The antibody Fv covers a largely helical surface of its target, an ester cyclase. Charged side chains lie beside a hydrophobic patch of valine, leucine and phenylalanine, bordered by loops carrying glycines, aromatics and glutamates.

Target sequence: MSTDENKLLVRDFVGRVINDRDLDAAHTYVAEDVVEQVPFPGQGPGLSGLKDVLRGLFVAFPDMHWTIDEQMAEADKVLTRFTWTGTHDGEFFGVPASGRTVSVWGMVIDRIEHGRIKDTRILMDALGLMRQVGA

Starting Fv: VH: QVELVQSGAEVKKPGESLKISCKGSGYTFIYYLIGWVRQAPGKGLEWMGIIEPDDSETRYSPSFQGQVTISADKSISTAYLQWSSLKASDTAMYYCARKGWFFFANSFDYWGQGTLVTVSS VL: DIALTQPASVSGSPGQSITISCTGTSSDLGEHNYISWYQQHPGKAPKLMIYEFNKRPSGVSNRFSGSKSGNTASLTISGLQAEDEADYYCSSFNTATRYSVFGGGTKLTVL

The two are predicted to dock like this:
Amino acid sequence: MSTDENKLLVRDFVGRVINDRDLDAAHTYVAEDVVEQVPFPGQGPGLSGLKDVLRGLFVAFPDMHWTIDEQMAEADKVLTRFTWTGTHDGEFFGVPASGRTVSVWGMVIDRIEHGRIKDTRILMDALGLMRQVGA
Amino acid sequence: QVELVQSGAEVKKPGESLKISCKGSGYTFIYYLIGWVRQAPGKGLEWMGIIEPDDSETRYSPSFQGQVTISADKSISTAYLQWSSLKASDTAMYYCARKGWFFFANSFDYWGQGTLVTVSS
Amino acid sequence: DIALTQPASVSGSPGQSITISCTGTSSDLGEHNYISWYQQHPGKAPKLMIYEFNKRPSGVSNRFSGSKSGNTASLTISGLQAEDEADYYCSSFNTATRYSVFGGGTKLTVL
């Protein structure tokens, strides 16, 4: 796939699976054996683990929305810079629901193989997130 | 509020089939796992298995693999436990329970009221 | 998988503290495996009391606390009351495999 096609794949994943909360569609964009290089505590392997993380985020932040601010691509990799927003309406890492709104920026690098995300790594402002939920 | 409502008590004979249900309400059903737990009369809790309702991915305890079928219908927020041929040893209370992620991940935070299944000649 | 061992029974008097142990068979009890505790009164469904070793859900009295040391998780009930008389189960959940197991249960008697 071209770098433009790889960018679109990631953009469509964010739109459909994350923003539209369509976990059943995740297998269209993500390999079953995807490697998460920066797992959340307790995250299991593969697509099952990724979906577990997304479910937890959807519970804690039911209105979570990712905005893609920019993308770069080279060879089989896509860098996506994003900002996500949400309302803290569920327990999150031991912090009870606070009703506070959060805005968190980050970057993710996805490697595309056979038309699916096969390898991923993310860095986000986790300290800022925890401060905004009142941890 | 969050509620898991199970189908009513059943009295069956050995060899009969049975499907019991667990309906979730007050939360987004597909965001949580549903587990099934058996409790034989006077005995402890036994984990039978768990299902992810969005894609029906299941895991079974080795003791129950091939003995029951766990399924879900996400369009009506309902999980099921099913036997094709009941045995007298299947006499027990059967609970469904919701398993959360992040704040209640690793635990069953809400339980159904239980379905008593009695299998006798 | 992890086998969880609990004492069959414990007892205490009103106002005392008691501890119920839950011992795993693996040195990796805390890696991917998390312990929760459930209270069950006769004829009732279990109720979550403690999750992730020591976290207390909203609505559970602060008289209930949990801890972990090595391969043993513990539930401590302080200021025992008559209504604490119940069966208590520990359970392990593996976040990687999604498998669970329950301990054999402990009957708490309040004398």

All structures and binding effects described here are predictions, and none has been measured. Antibody residues carry H: (heavy chain) or L: (light chain), target residues have no prefix, and numbering is sequential along each chain. Each mutant is compared with the parent, the best design up to that point.

## H:W101K

H:W101K is predicted to diminish binding. In the parent, H:Trp101 of CDR-H3 rests against Asp52 and Gly56. The lysine mutant cannot be placed reliably on the target, so its contacts offer no explanation.

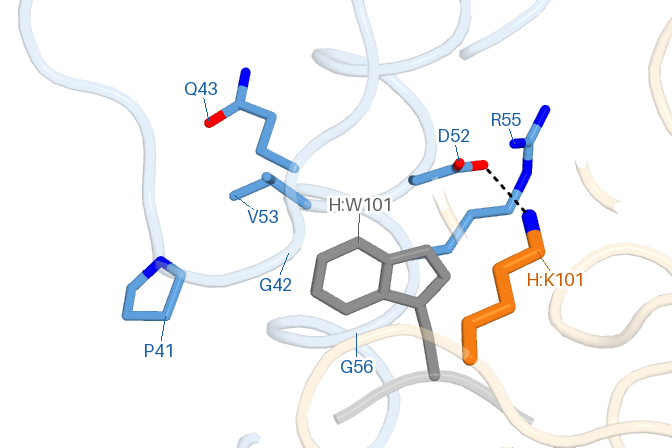
H:W101K, with the old side chain in gray, the new one in orange and target residues, including Asp52, Arg55 and Gly56, in blue. Throughout, dashed lines are the polar contacts of just the one model drawn; only those that persist from model to model count as bonds in the text.

## H:F104G

Predicted binding is stronger with H:F104G, which becomes the parent. Both phenylalanine and glycine only graze Glu91 from this CDR-H3 position. Elsewhere, an unfavorable approach of H:Glu57 to Glu32 disappears, as does the packing of L:Thr95 against Gly42. Removing the ring may let the loop settle more comfortably.

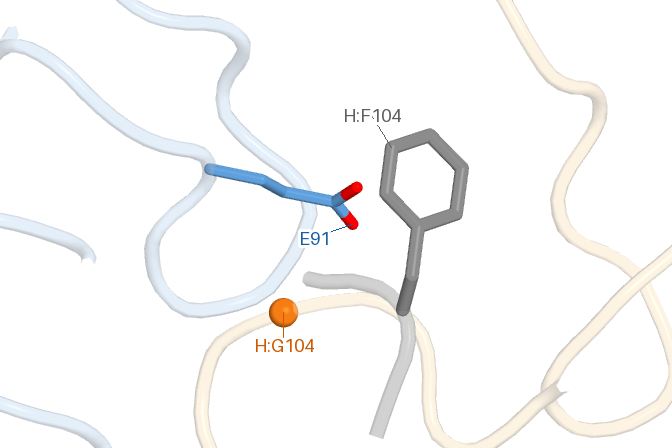
H:F104G near Glu91, with the old binder overlaid on the new pose.

## H:Y31I

H:Y31I underperforms badly in silico. H:Tyr31 of CDR-H1 lies against Phe58 and Val59, whereas the mutant yields no trustworthy pose. A short, branched side chain may be unable to cover this patch as a ring does.

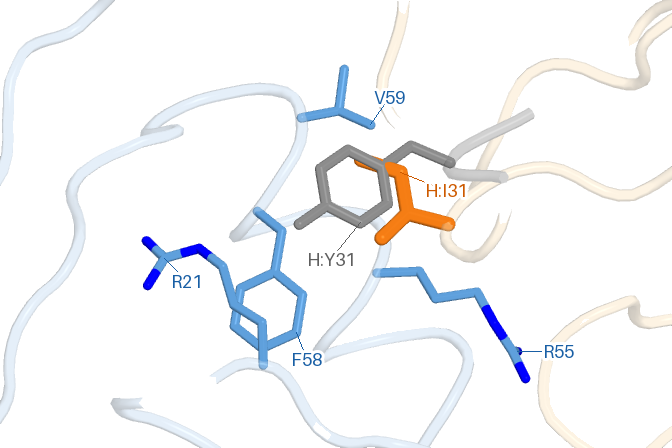
H:Y31I beside Arg21, Arg55, Phe58 and Val59.

## L:K55I

L:K55I leaves predicted binding about the same and is not kept. The CDR-L2 lysine skims Glu91, Phe93 and Gly94, and isoleucine stays just as peripheral, near Glu91 and Gly94. A new hydrogen bond from H:Trp101 to the Asp52 backbone brings no evident benefit.

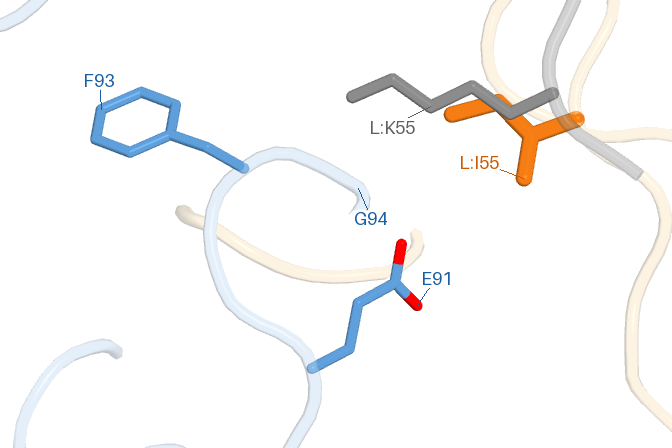
L:K55I beside Glu91, Phe93 and Gly94.

## H:Y32T

With H:Y32T, predicted binding is weaker. H:Tyr32 of CDR-H1 leans on Val59, while threonine, probably too short, makes no consistent target contact. The packing of L:Tyr51 against Glu91 is also lost.

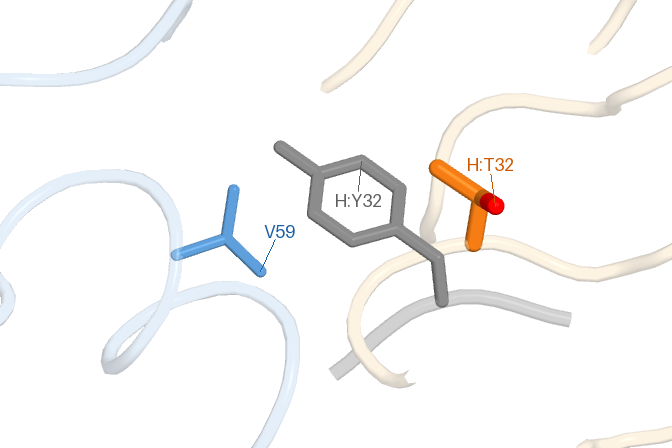
H:Y32T shown with Val59.

## H:E57K

H:E57K is predicted to boost binding and joins H:F104G in the parent. The CDR-H2 glutamate only brushes Ser48, but lysine hydrogen-bonds to it and forms a salt bridge with Glu32. H:Glu52 and L:Arg98 also gain hydrogen bonds to Ser48, the latter to its backbone. The charge match and added bonds appear to outweigh lost packing of H:Glu52 against Arg55 and L:Tyr51 against Glu91.

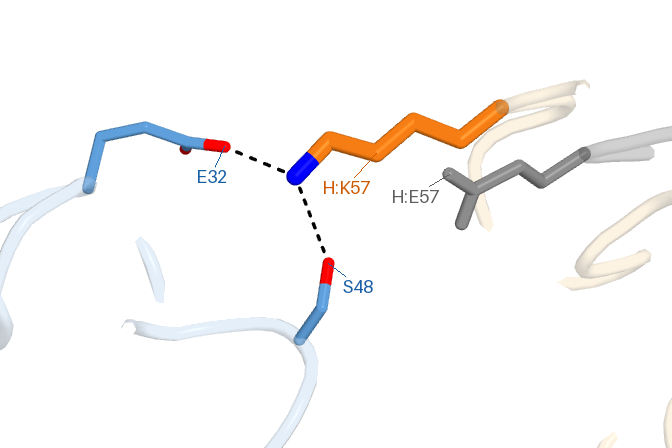
H:E57K beside Glu32 and Ser48.

## H:Y31W

H:Y31W performs about as well as the parent in silico and is not adopted. Tryptophan keeps tyrosine's contacts with Phe58 and Val59 and trades Leu23 for Arg21 and Pro62, while H:Ile30 loses its backbone hydrogen bond to Arg55. Either aromatic side chain seems to serve.

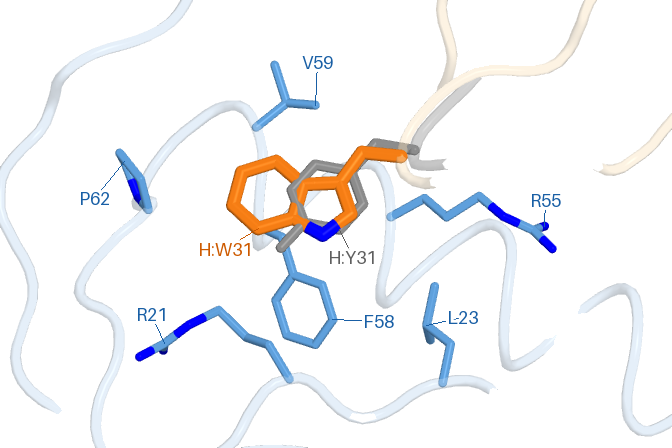
H:Y31W among Arg21, Leu23, Phe58, Val59 and Pro62.

## H:L33K

H:L33K underperforms the parent in silico. This CDR-H1 position exchanges a glancing contact with Arg55 for one with Asp52, without forming a salt bridge. The cost may lie elsewhere: H:Glu52 comes close to the similarly charged Asp52, and hydrogen bonds to Arg55, Ser48 and Gly42 disappear.

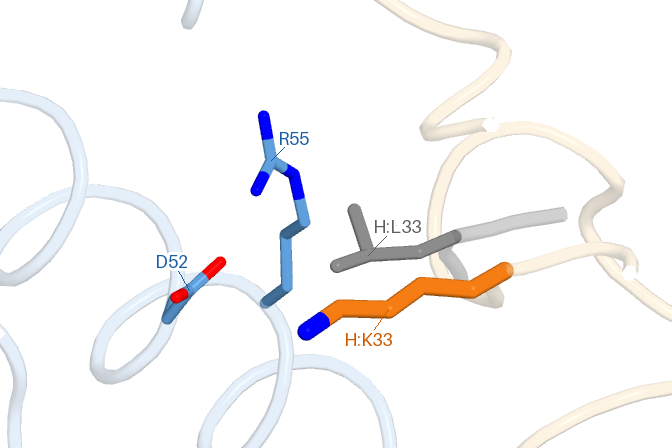
H:L33K beside Asp52 and Arg55.

## H:Y31P

Predicted binding is far weaker with H:Y31P. Proline still meets Phe58 and Val59, and touches Arg55 in place of Leu23. However, the H:Ile30 backbone bond to Arg55, the H:Glu52 bond to Ser48 and the H:Lys57 bridge to Glu32 all go. New salt bridges to Arg55 and Glu91 apparently fail to compensate. Besides removing the aromatic ring, proline may distort CDR-H1.

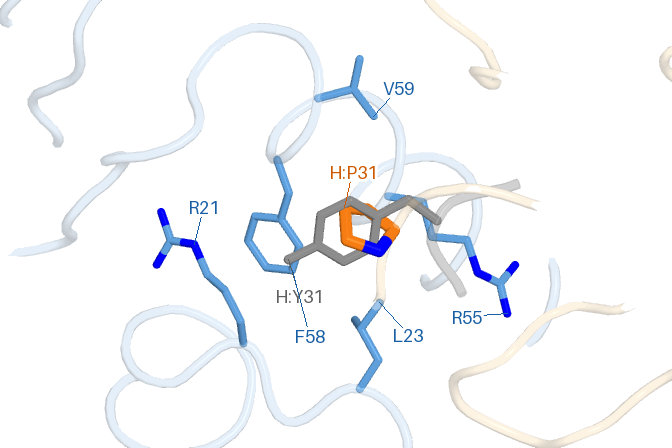
H:Y31P among Leu23, Arg55, Phe58 and Val59.

## L:Y34F

L:Y34F makes little difference to predicted binding, so the parent stands. L:Tyr34 of CDR-L1 lightly touches Pro41 and Gly42, whereas phenylalanine has no stable contact. Although the H:Ile30 backbone bond to Arg55 is lost, the tyrosine hydroxyl looks dispensable.

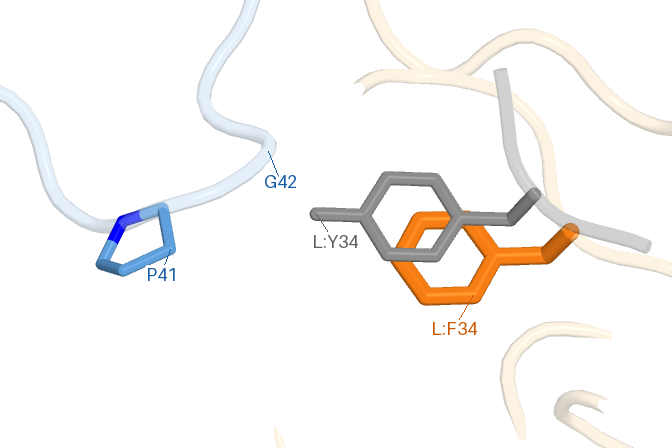
L:Y34F near Pro41 and Gly42.

## L:Y34H

L:Y34H is predicted to diminish binding. Histidine gives up the light touch on Pro41 and Gly42, but so does the tolerated phenylalanine. Indirect effects seem likelier: despite added packing at Glu91 and Gly94, L:Thr95 and L:Arg98 lose their hydrogen bonds to the target backbone, and H:Glu52 approaches Asp52.

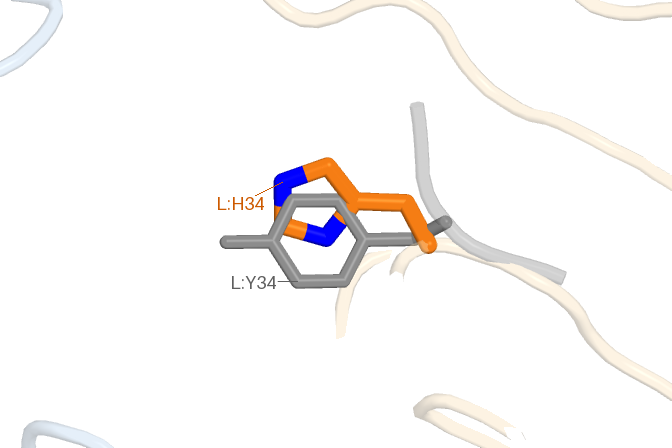
L:Y34H, with the old binder overlaid on the new pose and no target residue near enough to draw.

## L:Y34N

In silico, L:Y34N underperforms by a wide margin. Asparagine likewise loses Pro41 and Gly42, and H:Trp101 gains packing against Arg55, neither of which explains the drop. Together, the substitutions here suggest that a large aromatic ring supports the neighboring loops.

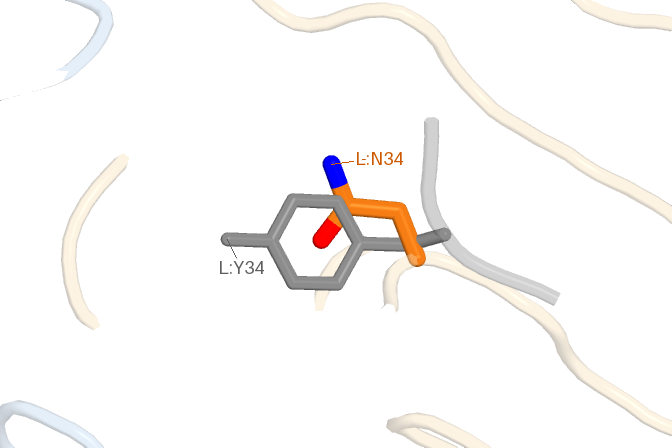
L:Y34N, with the old binder superposed on the new pose and no target residue within drawing range.

## H:G104F

Restoring phenylalanine with H:G104F makes predicted binding weaker, so glycine stays. The ring now packs against Glu91, which glycine hardly reaches. More contact need not help: a nonpolar ring is a poor partner for a carboxylate, and the loop may prefer glycine's backbone freedom.

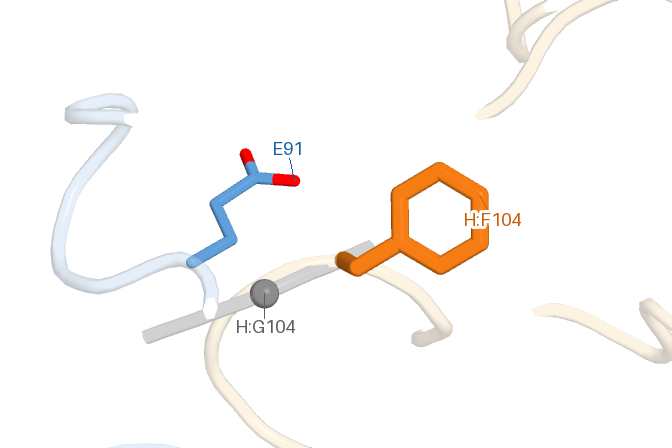
H:G104F beside Glu91.

## H:D55L

H:D55L is predicted to diminish binding sharply. H:Asp55 of CDR-H2 forms a salt bridge with Lys51, which leucine cannot make. That loss is a plausible cause, though the mutant's placement is too uncertain to confirm it.

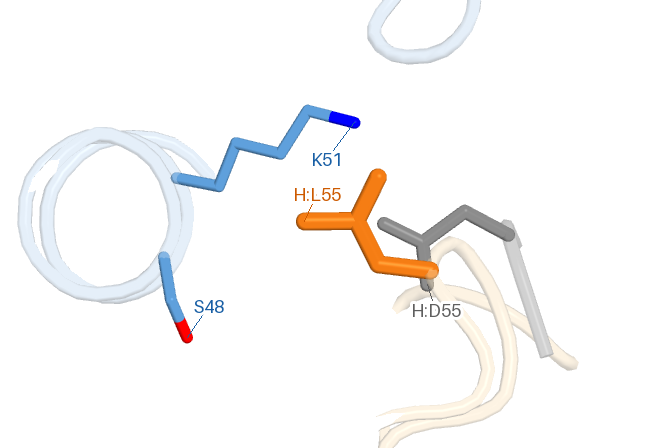
H:D55L near Ser48 and Lys51.

## H:W101P

Predicted binding is far stronger with H:W101P, which is carried forward. Tryptophan sits against Asp52 in the parent, whereas proline meets Val59, and L:Tyr51 regains its packing against Glu91. A compact nonpolar ring suits valine, and proline may also hold CDR-H3 in a favorable shape, which the flexible, charged lysine tried here would not.

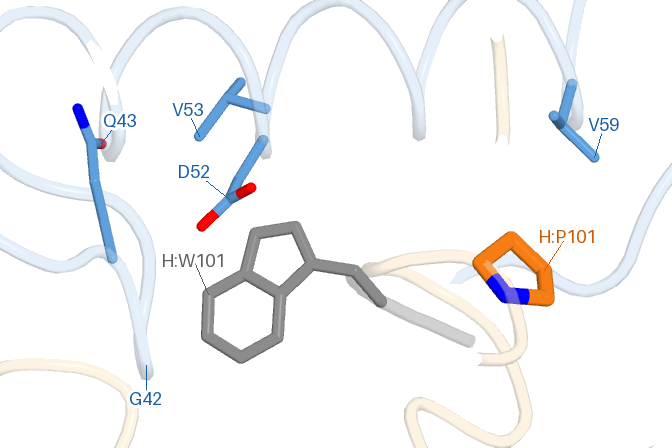
H:W101P among Gly42, Gln43, Asp52, Val53 and Val59.

## The resulting design and the target's preferences

The best design is H:E57K+H:W101P+H:F104G. It far outperforms the starting Fv in silico, and its interface is modelled with confidence.

Final Fv: VH: QVELVQSGAEVKKPGESLKISCKGSGYTFIYYLIGWVRQAPGKGLEWMGIIEPDDSKTRYSPSFQGQVTISADKSISTAYLQWSSLKASDTAMYYCARKGPFFGANSFDYWGQGTLVTVSS VL: DIALTQPASVSGSPGQSITISCTGTSSDLGEHNYISWYQQHPGKAPKLMIYEFNKRPSGVSNRFSGSKSGNTASLTISGLQAEDEADYYCSSFNTATRYSVFGGGTKLTVL

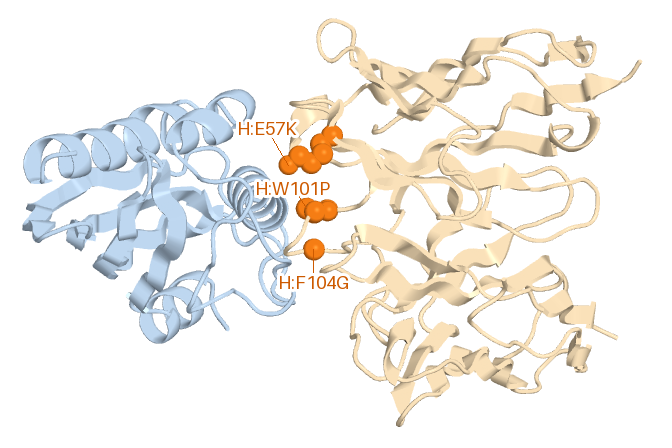
The whole final complex, with the target in pale blue, the binder in pale orange and side chains that differ from the start as orange spheres.

The predictions favor aromatic cover for the hydrophobic surface: tyrosine or tryptophan at H:31 over Phe58 and Val59, with H:Tyr32 alongside. In the final model, H:Phe102 and H:Phe103 both lie on Phe40 and Val53, and the latter also reaches Leu57, Phe92 and Phe93, though neither is tested by mutation. Flanking them, proline at H:101 and glycine at H:104 are preferred to bulky aromatics.

On the polar surface, the predictions favor complementary charges, notably lysine at H:57 for Glu32 and aspartate at H:55 for Lys51. The model also pairs H:Glu52 and H:Asp54 with Arg55, H:Lys74 with Asp24, and L:Arg98 with Asp52. L:Tyr51 and L:Thr95 hold the bordering loops at Glu91 and Gly42, and L:34 does best as tyrosine or phenylalanine.

The changes to avoid, on these predictions, are nonaromatic replacements at H:31 or H:32, smaller polar residues at L:34, lysine at H:33 or H:101, and a hydrophobic side chain in place of the acid at H:55.